# Mutating a minibinder against an ester cyclase

The target is an ester cyclase from Hyphomicrobiales.

Target sequence: MSITDNKALVARFYEAFNTDNADIFRTVLSPVWTDHPEAPGQIPGPEGLIGVVGTFRKAFEGLHITPEQVVAEADHVVVRIRLEGHHIKDFYGHAPSGKHAVFHGMDMHRIENGAIAETWHFEDFSSLVT

Starting binder: MSSRRSKGTLTEADIRKIRLAADWQGEFRAEFGYDPTSKNVRRFYQLLFEYATLVLTGLDTEEIEEAVRIAREEVREELERRR

In silico complex, binder last:
Amino acid sequence: MSITDNKALVARFYEAFNTDNADIFRTVLSPVWTDHPEAPGQIPGPEGLIGVVGTFRKAFEGLHITPEQVVAEADHVVVRIRLEGHHIKDFYGHAPSGKHAVFHGMDMHRIENGAIAETWHFEDFSSLVT
Amino acid sequence: MSSRRSKGTLTEADIRKIRLAADWQGEFRAEFGYDPTSKNVRRFYQLLFEYATLVLTGLDTEEIEEAVRIAREEVREELERRR
Repeated sequence: MSITDNKALVARFYEAFNTDNADIFRTVLSPVWTDHPEAPGQIPGPEGLIGVVGTFRKAFEGLHITPEQVVAEADHVVVRIRLEGHHIKDFYGHAPSGKHAVFHGMDMHRIENGAIAETWHFEDFSSLVT
Repeated sequence: MSSRRSKGTLTEADIRKIRLAADWQGEFRAEFGYDPTSKNVRRFYQLLFEYATLVLTGLDTEEIEEAVRIAREEVREELERRR
């Protein structure tokens, strides 16, 4: 696939995130997709990601991810992200602040056979601490 | 000394550093969870985000790469001390 096709595939991943669309996640992710790192209790593949997004959506009302910048080379797509939502429930031991929270981060996706095969990510969760 | 690279390109070194950042987050998550109250962990994440921004813009990364390396060592030392 071209880097244009790879960018389009990754754009569909973030659309799925923002619309909470499990079927799109299952389409764009490899059945054997791996997440680096994994969240506590995350199972492999698309079902693992669906679960993680569900956990975030329980804690953050209006959860939204914005791809702010995209760079693609060969089979890799790197995305600078802004993740945001209104913190309304406990999240991994953090009591809800009742405030809008913003997390900056980065995802790197490796594309193989027309699907996202692996994702490396990091997020700055500093806004969980007041 | 700095060098410019084409906006929007990735080297194998860039990919390895992004992989390392993800691995380090996983290691630190086992110790600190989703709570970055350690200023060393917070500083490390901020530097990685700055590094990633420079990679995406194609600007010189030499200075920030050194800062990331130093910050990694500081966090590793803290983690080992707590073990």

Every verdict on binding below, like every structure, comes from computational prediction rather than measurement.

## 1. T53V

T53V, in the binder's second helix, is predicted to be strongly damaging, so the starting design remains the reference, the design to beat. T53 only grazes the target's R80, yet with valine the binder cannot be placed reliably. The swap replaces a hydroxyl with a methyl group, but the contacts do not explain so large an effect.

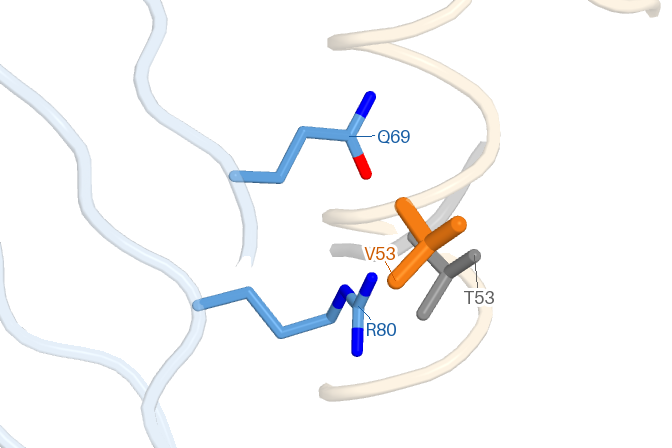
T53V overlaid on the reference pose near target Q69 and R80, with the old side chain gray, the new one orange and target residues blue. Only one of the repeated predictions is pictured each time, with dashes for its possible hydrogen bonds; the discussion ignores those that don't recur across predictions.

## 2. I18R, Y45Q, L56E

Together, I18R, Y45Q and L56E are predicted to be severely damaging, and no dependable pose emerges. In the reference, I18 rests against target V78, M106 and M108, L56 meets Q69, V71, V78 and R80, and Y45 skims E123. Pushing two charges into a largely hydrophobic patch is a plausible cause.

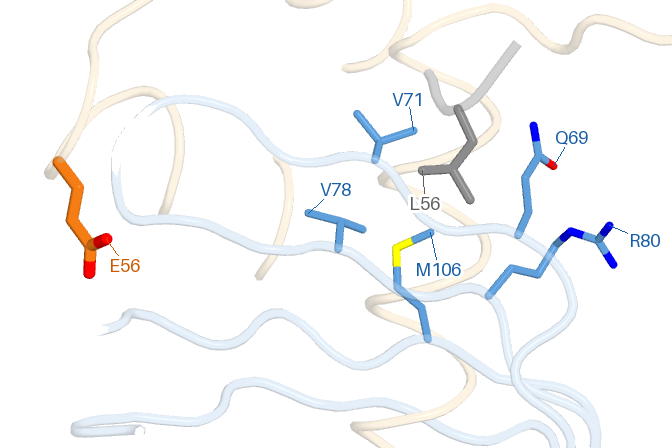
L56E overlaid on the reference pose, with target Q69, V71, V78, R80 and M106.

## 3. I15V, R29L, P36G

The combination of I15V, R29L and P36G is predicted to be advantageous and becomes the reference. In helix 1, V15 keeps isoleucine's contacts with target H76 and M108, while L29 gives up a salt bridge to E123. Loop residue G36 loses proline's packing against target S126.

Elsewhere, binder D35 leaves H94 and binder Y45 gains F125. A more flexible loop might let the binder settle differently, but no mutation can be singled out.

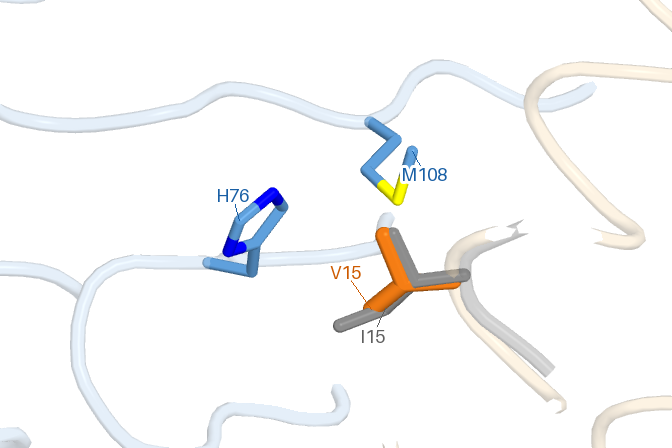
I15V beside target H76 and M108.

## 4. Y34F

Y34F, in the loop between the helices, is predicted to be strongly advantageous and is carried forward. The ring still contacts target Y92 and F125, and the backbone still hydrogen-bonds to H94, but phenylalanine trades P40 for packing against F91, H94 and L128. Shedding the hydroxyl probably lets it fit this hydrophobic cluster better.

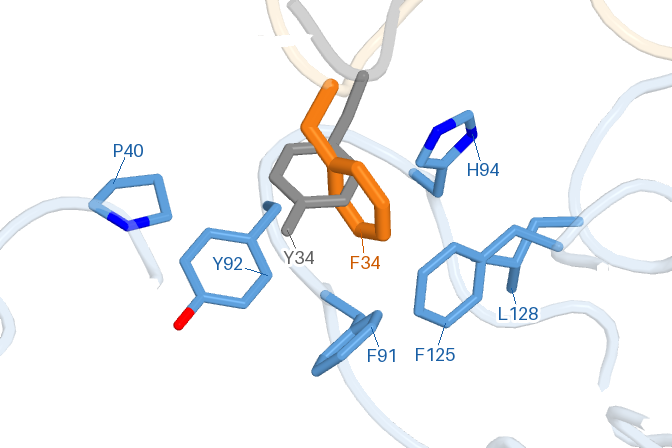
Y34F among target P40, F91, Y92, H94, F125 and L128.

## 5. G8E, T9S, L29Q, F49R

The mutant carrying G8E, T9S, L29Q and F49R is predicted to be advantageous and takes over as the reference. In helix 2, F49 lay against target R80, H104 and G105, whereas R49 hydrogen-bonds to H104 and contacts D124. Arginine seems suited to this polar, partly acidic spot. E8, S9 and Q29 only brush the target, though they may share the credit.

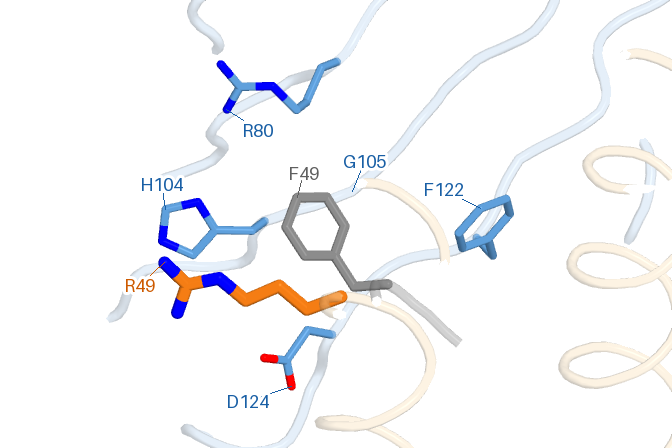
F49R with target R80, H104, G105, F122 and D124.

## 6. K7R, S9I, Y51I

Combining K7R, S9I and Y51I is predicted to be highly damaging, and the reference stands. All three original residues touch the target only lightly. I51 loses tyrosine's slight contact with target F122, and binder L10 slips off V71. These modest changes hardly account for the result, which could instead involve the binder's own packing.

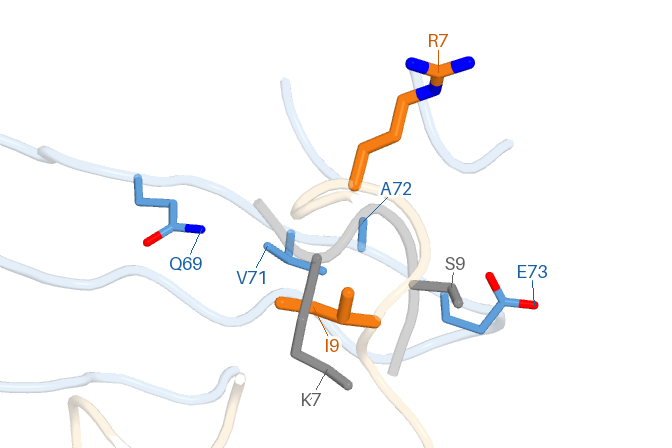
S9I and K7R near target Q69, V71, A72 and E73.

## 7. R42E, A52P, L56M

R42E, A52P and L56M, all in helix 2, are predicted to be very damaging as a set. R42 donates hydrogen bonds to the target backbone at S126, V129 and T130, which glutamate cannot do. P52 and M56 both still reach target M106, but proline tends to distort helices. The lost bonds, a strained helix or both could be responsible.

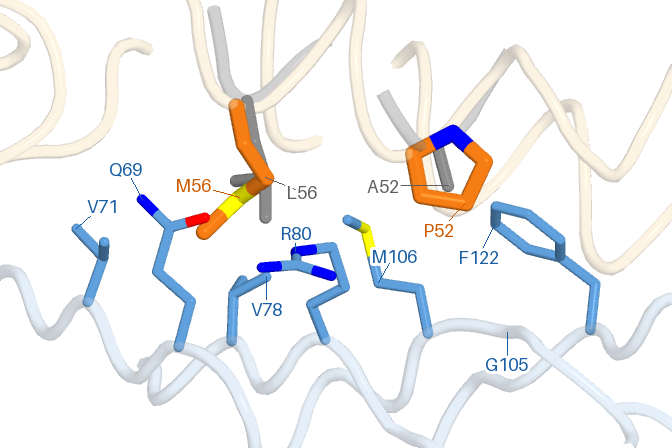
L56M and A52P facing target Q69, V71, V78, R80, M106 and F122.

## 8. R19Q, A22F, R49L, Y51K

The prediction for R19Q, A22F, R49L and Y51K is strongly damaging, with no trustworthy placement of the binder. In the reference, R19 and A22 lean on target W120, R49 hydrogen-bonds to H104, and Y51 grazes F122. Phenylalanine may be too bulky for alanine's place, and a leucine side chain cannot supply arginine's hydrogen bond.

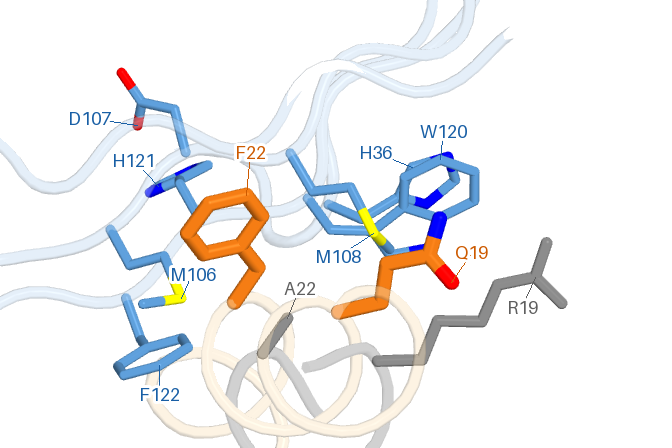
A22F and R19Q overlaid on the reference pose, with target residues including M108, W120 and F122.

## 9. I18V, Q25K, Y51F, A52D

Introducing I18V, Q25K, Y51F and A52D is predicted to be severely damaging. The shorter V18 keeps target M108 but loses V78 and M106, while D52 puts a charge against hydrophobic M106 and F122. K25 exchanges glutamine's hydrogen bonds to target E123 for a salt bridge and a hydrogen bond to H121, and F51 settles against F122. Those gains apparently cannot offset a poorer hydrophobic fit.

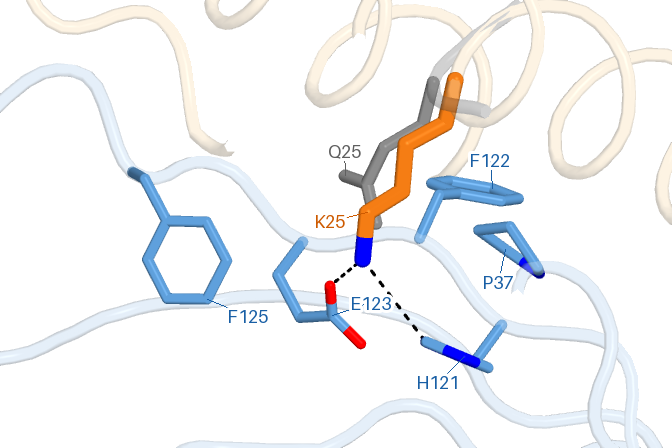
Q25K with target P37, H121, F122, E123 and F125.

## 10. A21M, Q46T, L56E

A21M, Q46T and L56E are jointly predicted to be highly damaging. M21 retains alanine's contact with target F122, but T46 lets go of S126, and E56 loses leucine's hold on Q69, R80 and M106. Both mutants containing L56E fare badly, suggesting that this position needs a nonpolar side chain, although neither tests it alone.

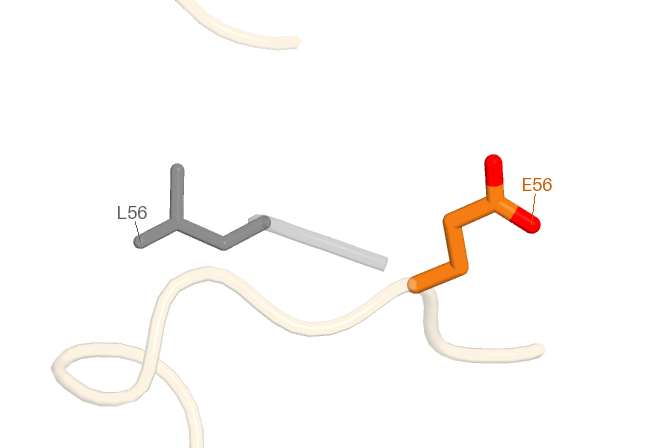
L56E with the reference binder overlaid on the mutant's pose, and no target residue near enough to draw.

## 11. V15Q, A22E, S38F, Y45V

With V15Q, A22E, S38F and Y45V, the effect is predicted to be strongly damaging, and the binder's position becomes uncertain. Polar groups replace the nonpolar ones facing target H76 and M108 (V15) and W120 (A22). Valine also removes the Y45 ring that spans target D124, F125 and S126, while S38 had only brushed V129. Several contacts probably suffer at once.

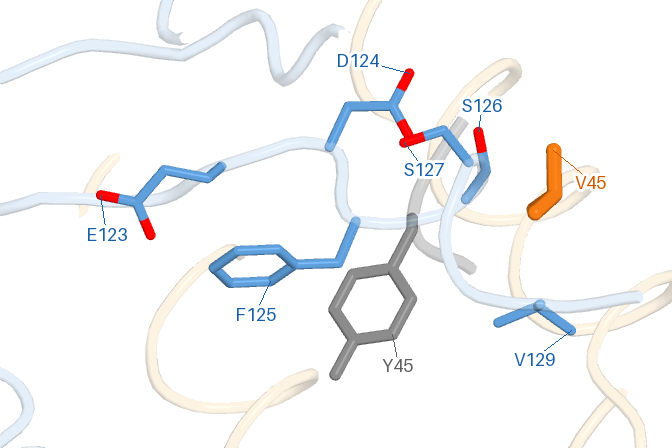
Y45V overlaid on the reference pose, beside target E123 through S127 and V129.

## 12. R42Y

On its own, R42Y is predicted to be damaging. Tyrosine lies against target S126, V129 and T130 but makes none of arginine's hydrogen bonds to their backbone. Binder Q46 gains a hydrogen bond to S126, while binder Q25 loses one to E123. Covering this stretch appears to be worth less than bonding to it.

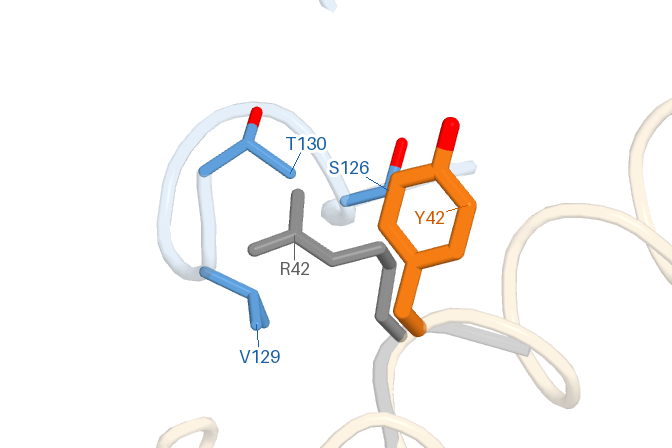
R42Y next to target S126, V129 and T130.

## 13. R42K, Y45H, Q46F, R49K

The set R42K, Y45H, Q46F and R49K is predicted to be damaging. Both lysines preserve the charge, yet K42 loses the bonds to the target backbone and K49 the bond to H104. H45 keeps tyrosine's packing partners and adds a hydrogen bond to the backbone of target E123, while F46 leaves S126. Arginine's branched hydrogen-bonding group may matter more than charge alone.

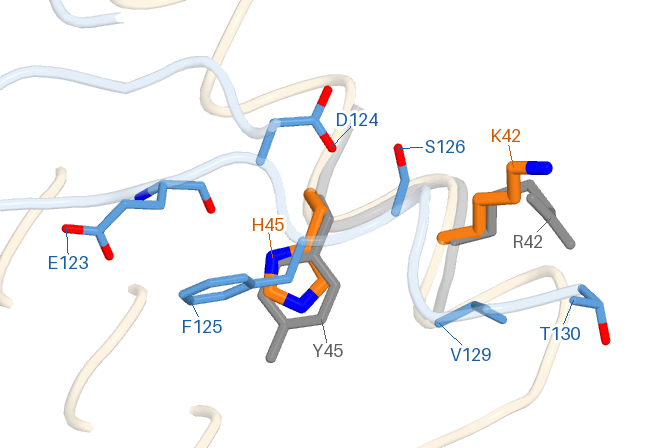
Y45H and R42K with target E123 through S126, V129 and T130.

## 14. F34Y, R42Q, Q46F

Taken together, F34Y, R42Q and Q46F are predicted to be damaging. With its hydroxyl restored, residue 34 returns to target P40 and abandons F91 and L128, mirroring mutant 4. Q42 fails to reproduce arginine's hydrogen bonds to the target backbone, and F46 makes no lasting contact. Each could contribute.

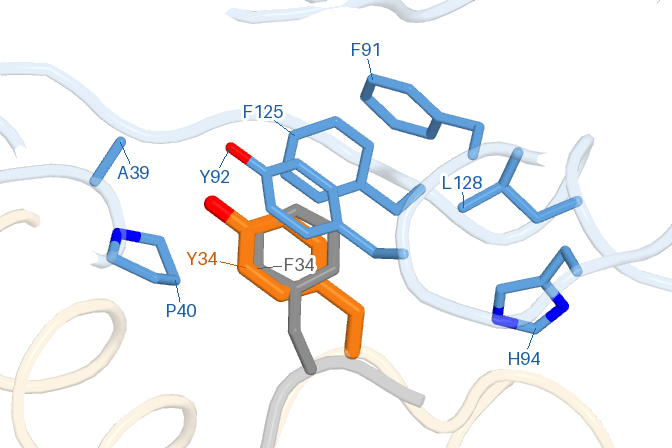
F34Y among target residues including P40, F91, Y92, F125 and L128.

## 15. L48E

L48E is predicted to be tolerated, leaving the design essentially level with the reference, and is not adopted. Glutamate contacts target F122 as leucine did, although binder F34 loses F91 and F125. Perhaps the side chain's methylene groups cover the F122 ring while its charged tip stays in water.

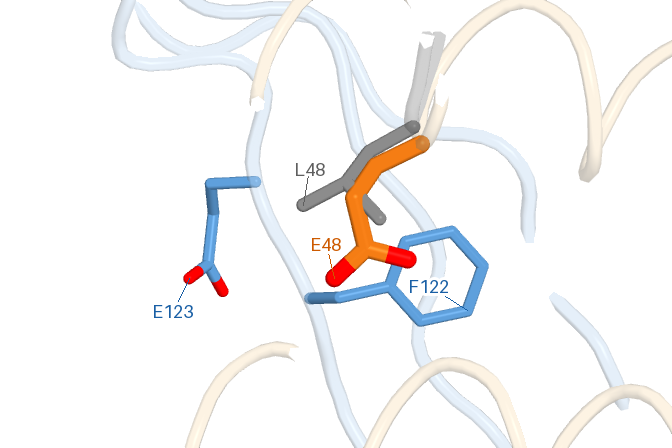
L48E beside target F122 and E123.

## 16. S6Q

S6Q, in the binder's N-terminal loop, is predicted to be tolerated, a neutral change that leaves the reference in place. Glutamine preserves serine's hydrogen bond to target Q69 and adds packing against it. The extra contact brings no evident benefit.

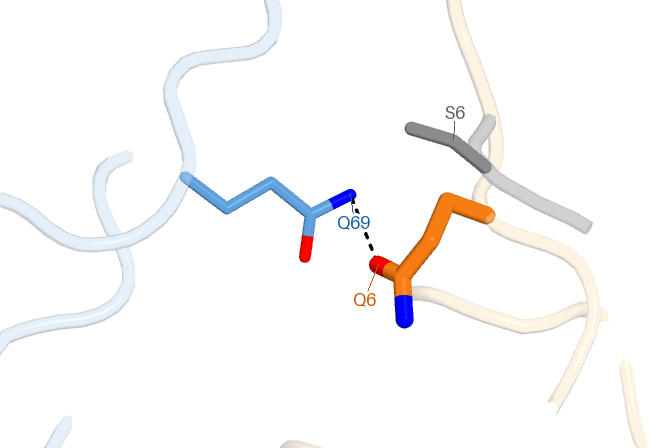
S6Q next to target Q69.

## 17. A22I, F34R, A52V, L56F

A22I, F34R, A52V and L56F are predicted to be very damaging in combination, yielding no reliable complex. Larger side chains replace A22 at target W120, A52 at M106 and F122, and L56 at Q69, R80 and M106. Crowding there is one possible cause. Another is the charge introduced where F34 met the target's aromatic cluster.

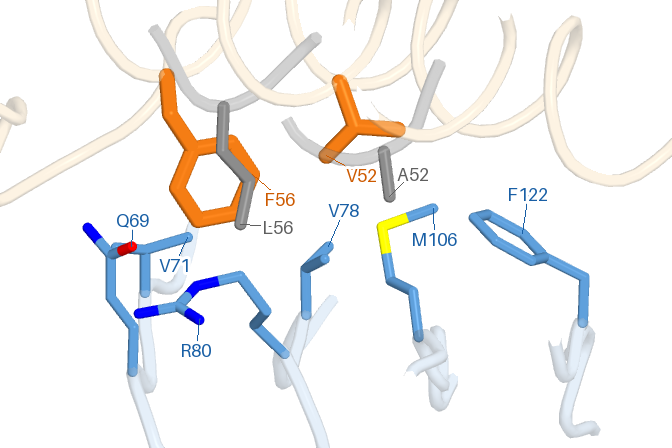
L56F and A52V with target Q69, V71, V78, R80, M106 and F122.

## 18. Y45I

The single mutation Y45I is predicted to be strongly damaging. Tyrosine stretches across target D124, F125 and S126, whereas isoleucine reaches only D124. Binder F34 also loses F91, and binder Q25 a hydrogen bond to E123. A short, branched side chain seems unable to stand in for a flat ring here.

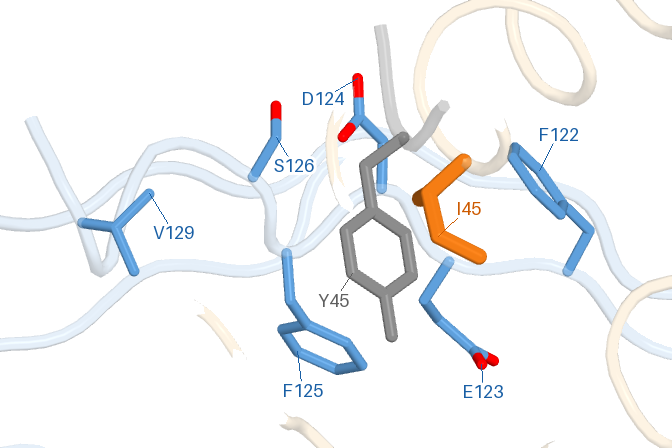
Y45I facing target F122 through S126 and V129.

## 19. V15S, R19E, Q25F, F34V

Making V15S, R19E, Q25F and F34V is predicted to be severely damaging, and the binder finds no convincing pose. The mutations alter the residues facing target H76 and M108 (V15), W120 (R19), E123 (Q25) and the aromatic cluster (F34). Losing both nonpolar bulk and glutamine's hydrogen bonds likely weakens several footholds together.

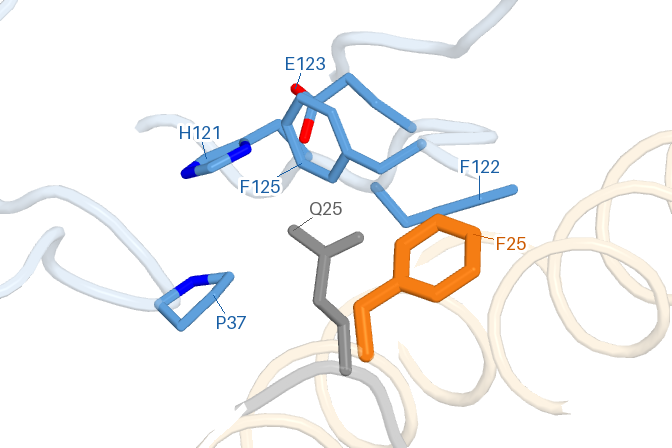
Q25F overlaid on the reference pose, with target P37, H121, F122, E123 and F125.

## What this target wants from a binder

The best design is mutant 5, which carries G8E, T9S, I15V, R29Q (by way of leucine), Y34F, P36G and F49R. It is predicted to be far better than the start, and its interface is modelled with confidence.

Best binder: MSSRRSKESLTEADVRKIRLAADWQGEFQAEFGFDGTSKNVRRFYQLLREYATLVLTGLDTEEIEEAVRIAREEVREELERRR

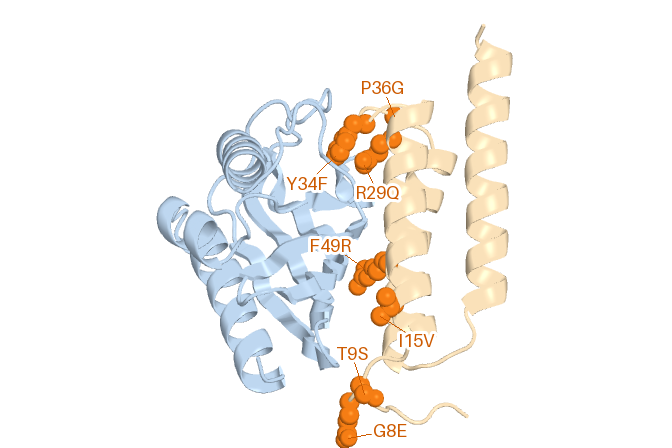
The whole complex, with the target pale blue, the binder pale orange and side chains that differ from the start as orange spheres.

The predictions favor a close nonpolar fit over target V78, M106, M108, W120 and F122. Binder L10, V15, I18 and L56 supply aliphatic bulk, A21, A22 and A52 fill the short gaps, and R19 lies against W120. They also favor phenylalanine at binder position 34, facing target F91, Y92, F125 and L128. This is the only gain traced to a single mutation.

In helix 2, they prefer tyrosine's ring to isoleucine at position 45, and arginine at 42 for its hydrogen bonds to the target backbone. Binder Q25 and R49 add hydrogen bonds to target E123 and H104, though neither is tested alone. There is some freedom at position 6, which accepts glutamine, and at 48, which accepts glutamate.

The predictions argue against charges at binder positions 18, 52 and 56, larger residues at 22 and proline in helix 2, all on the evidence of combined mutations. They also favor keeping T53, a reminder that a residue with little target contact is not necessarily safe to change.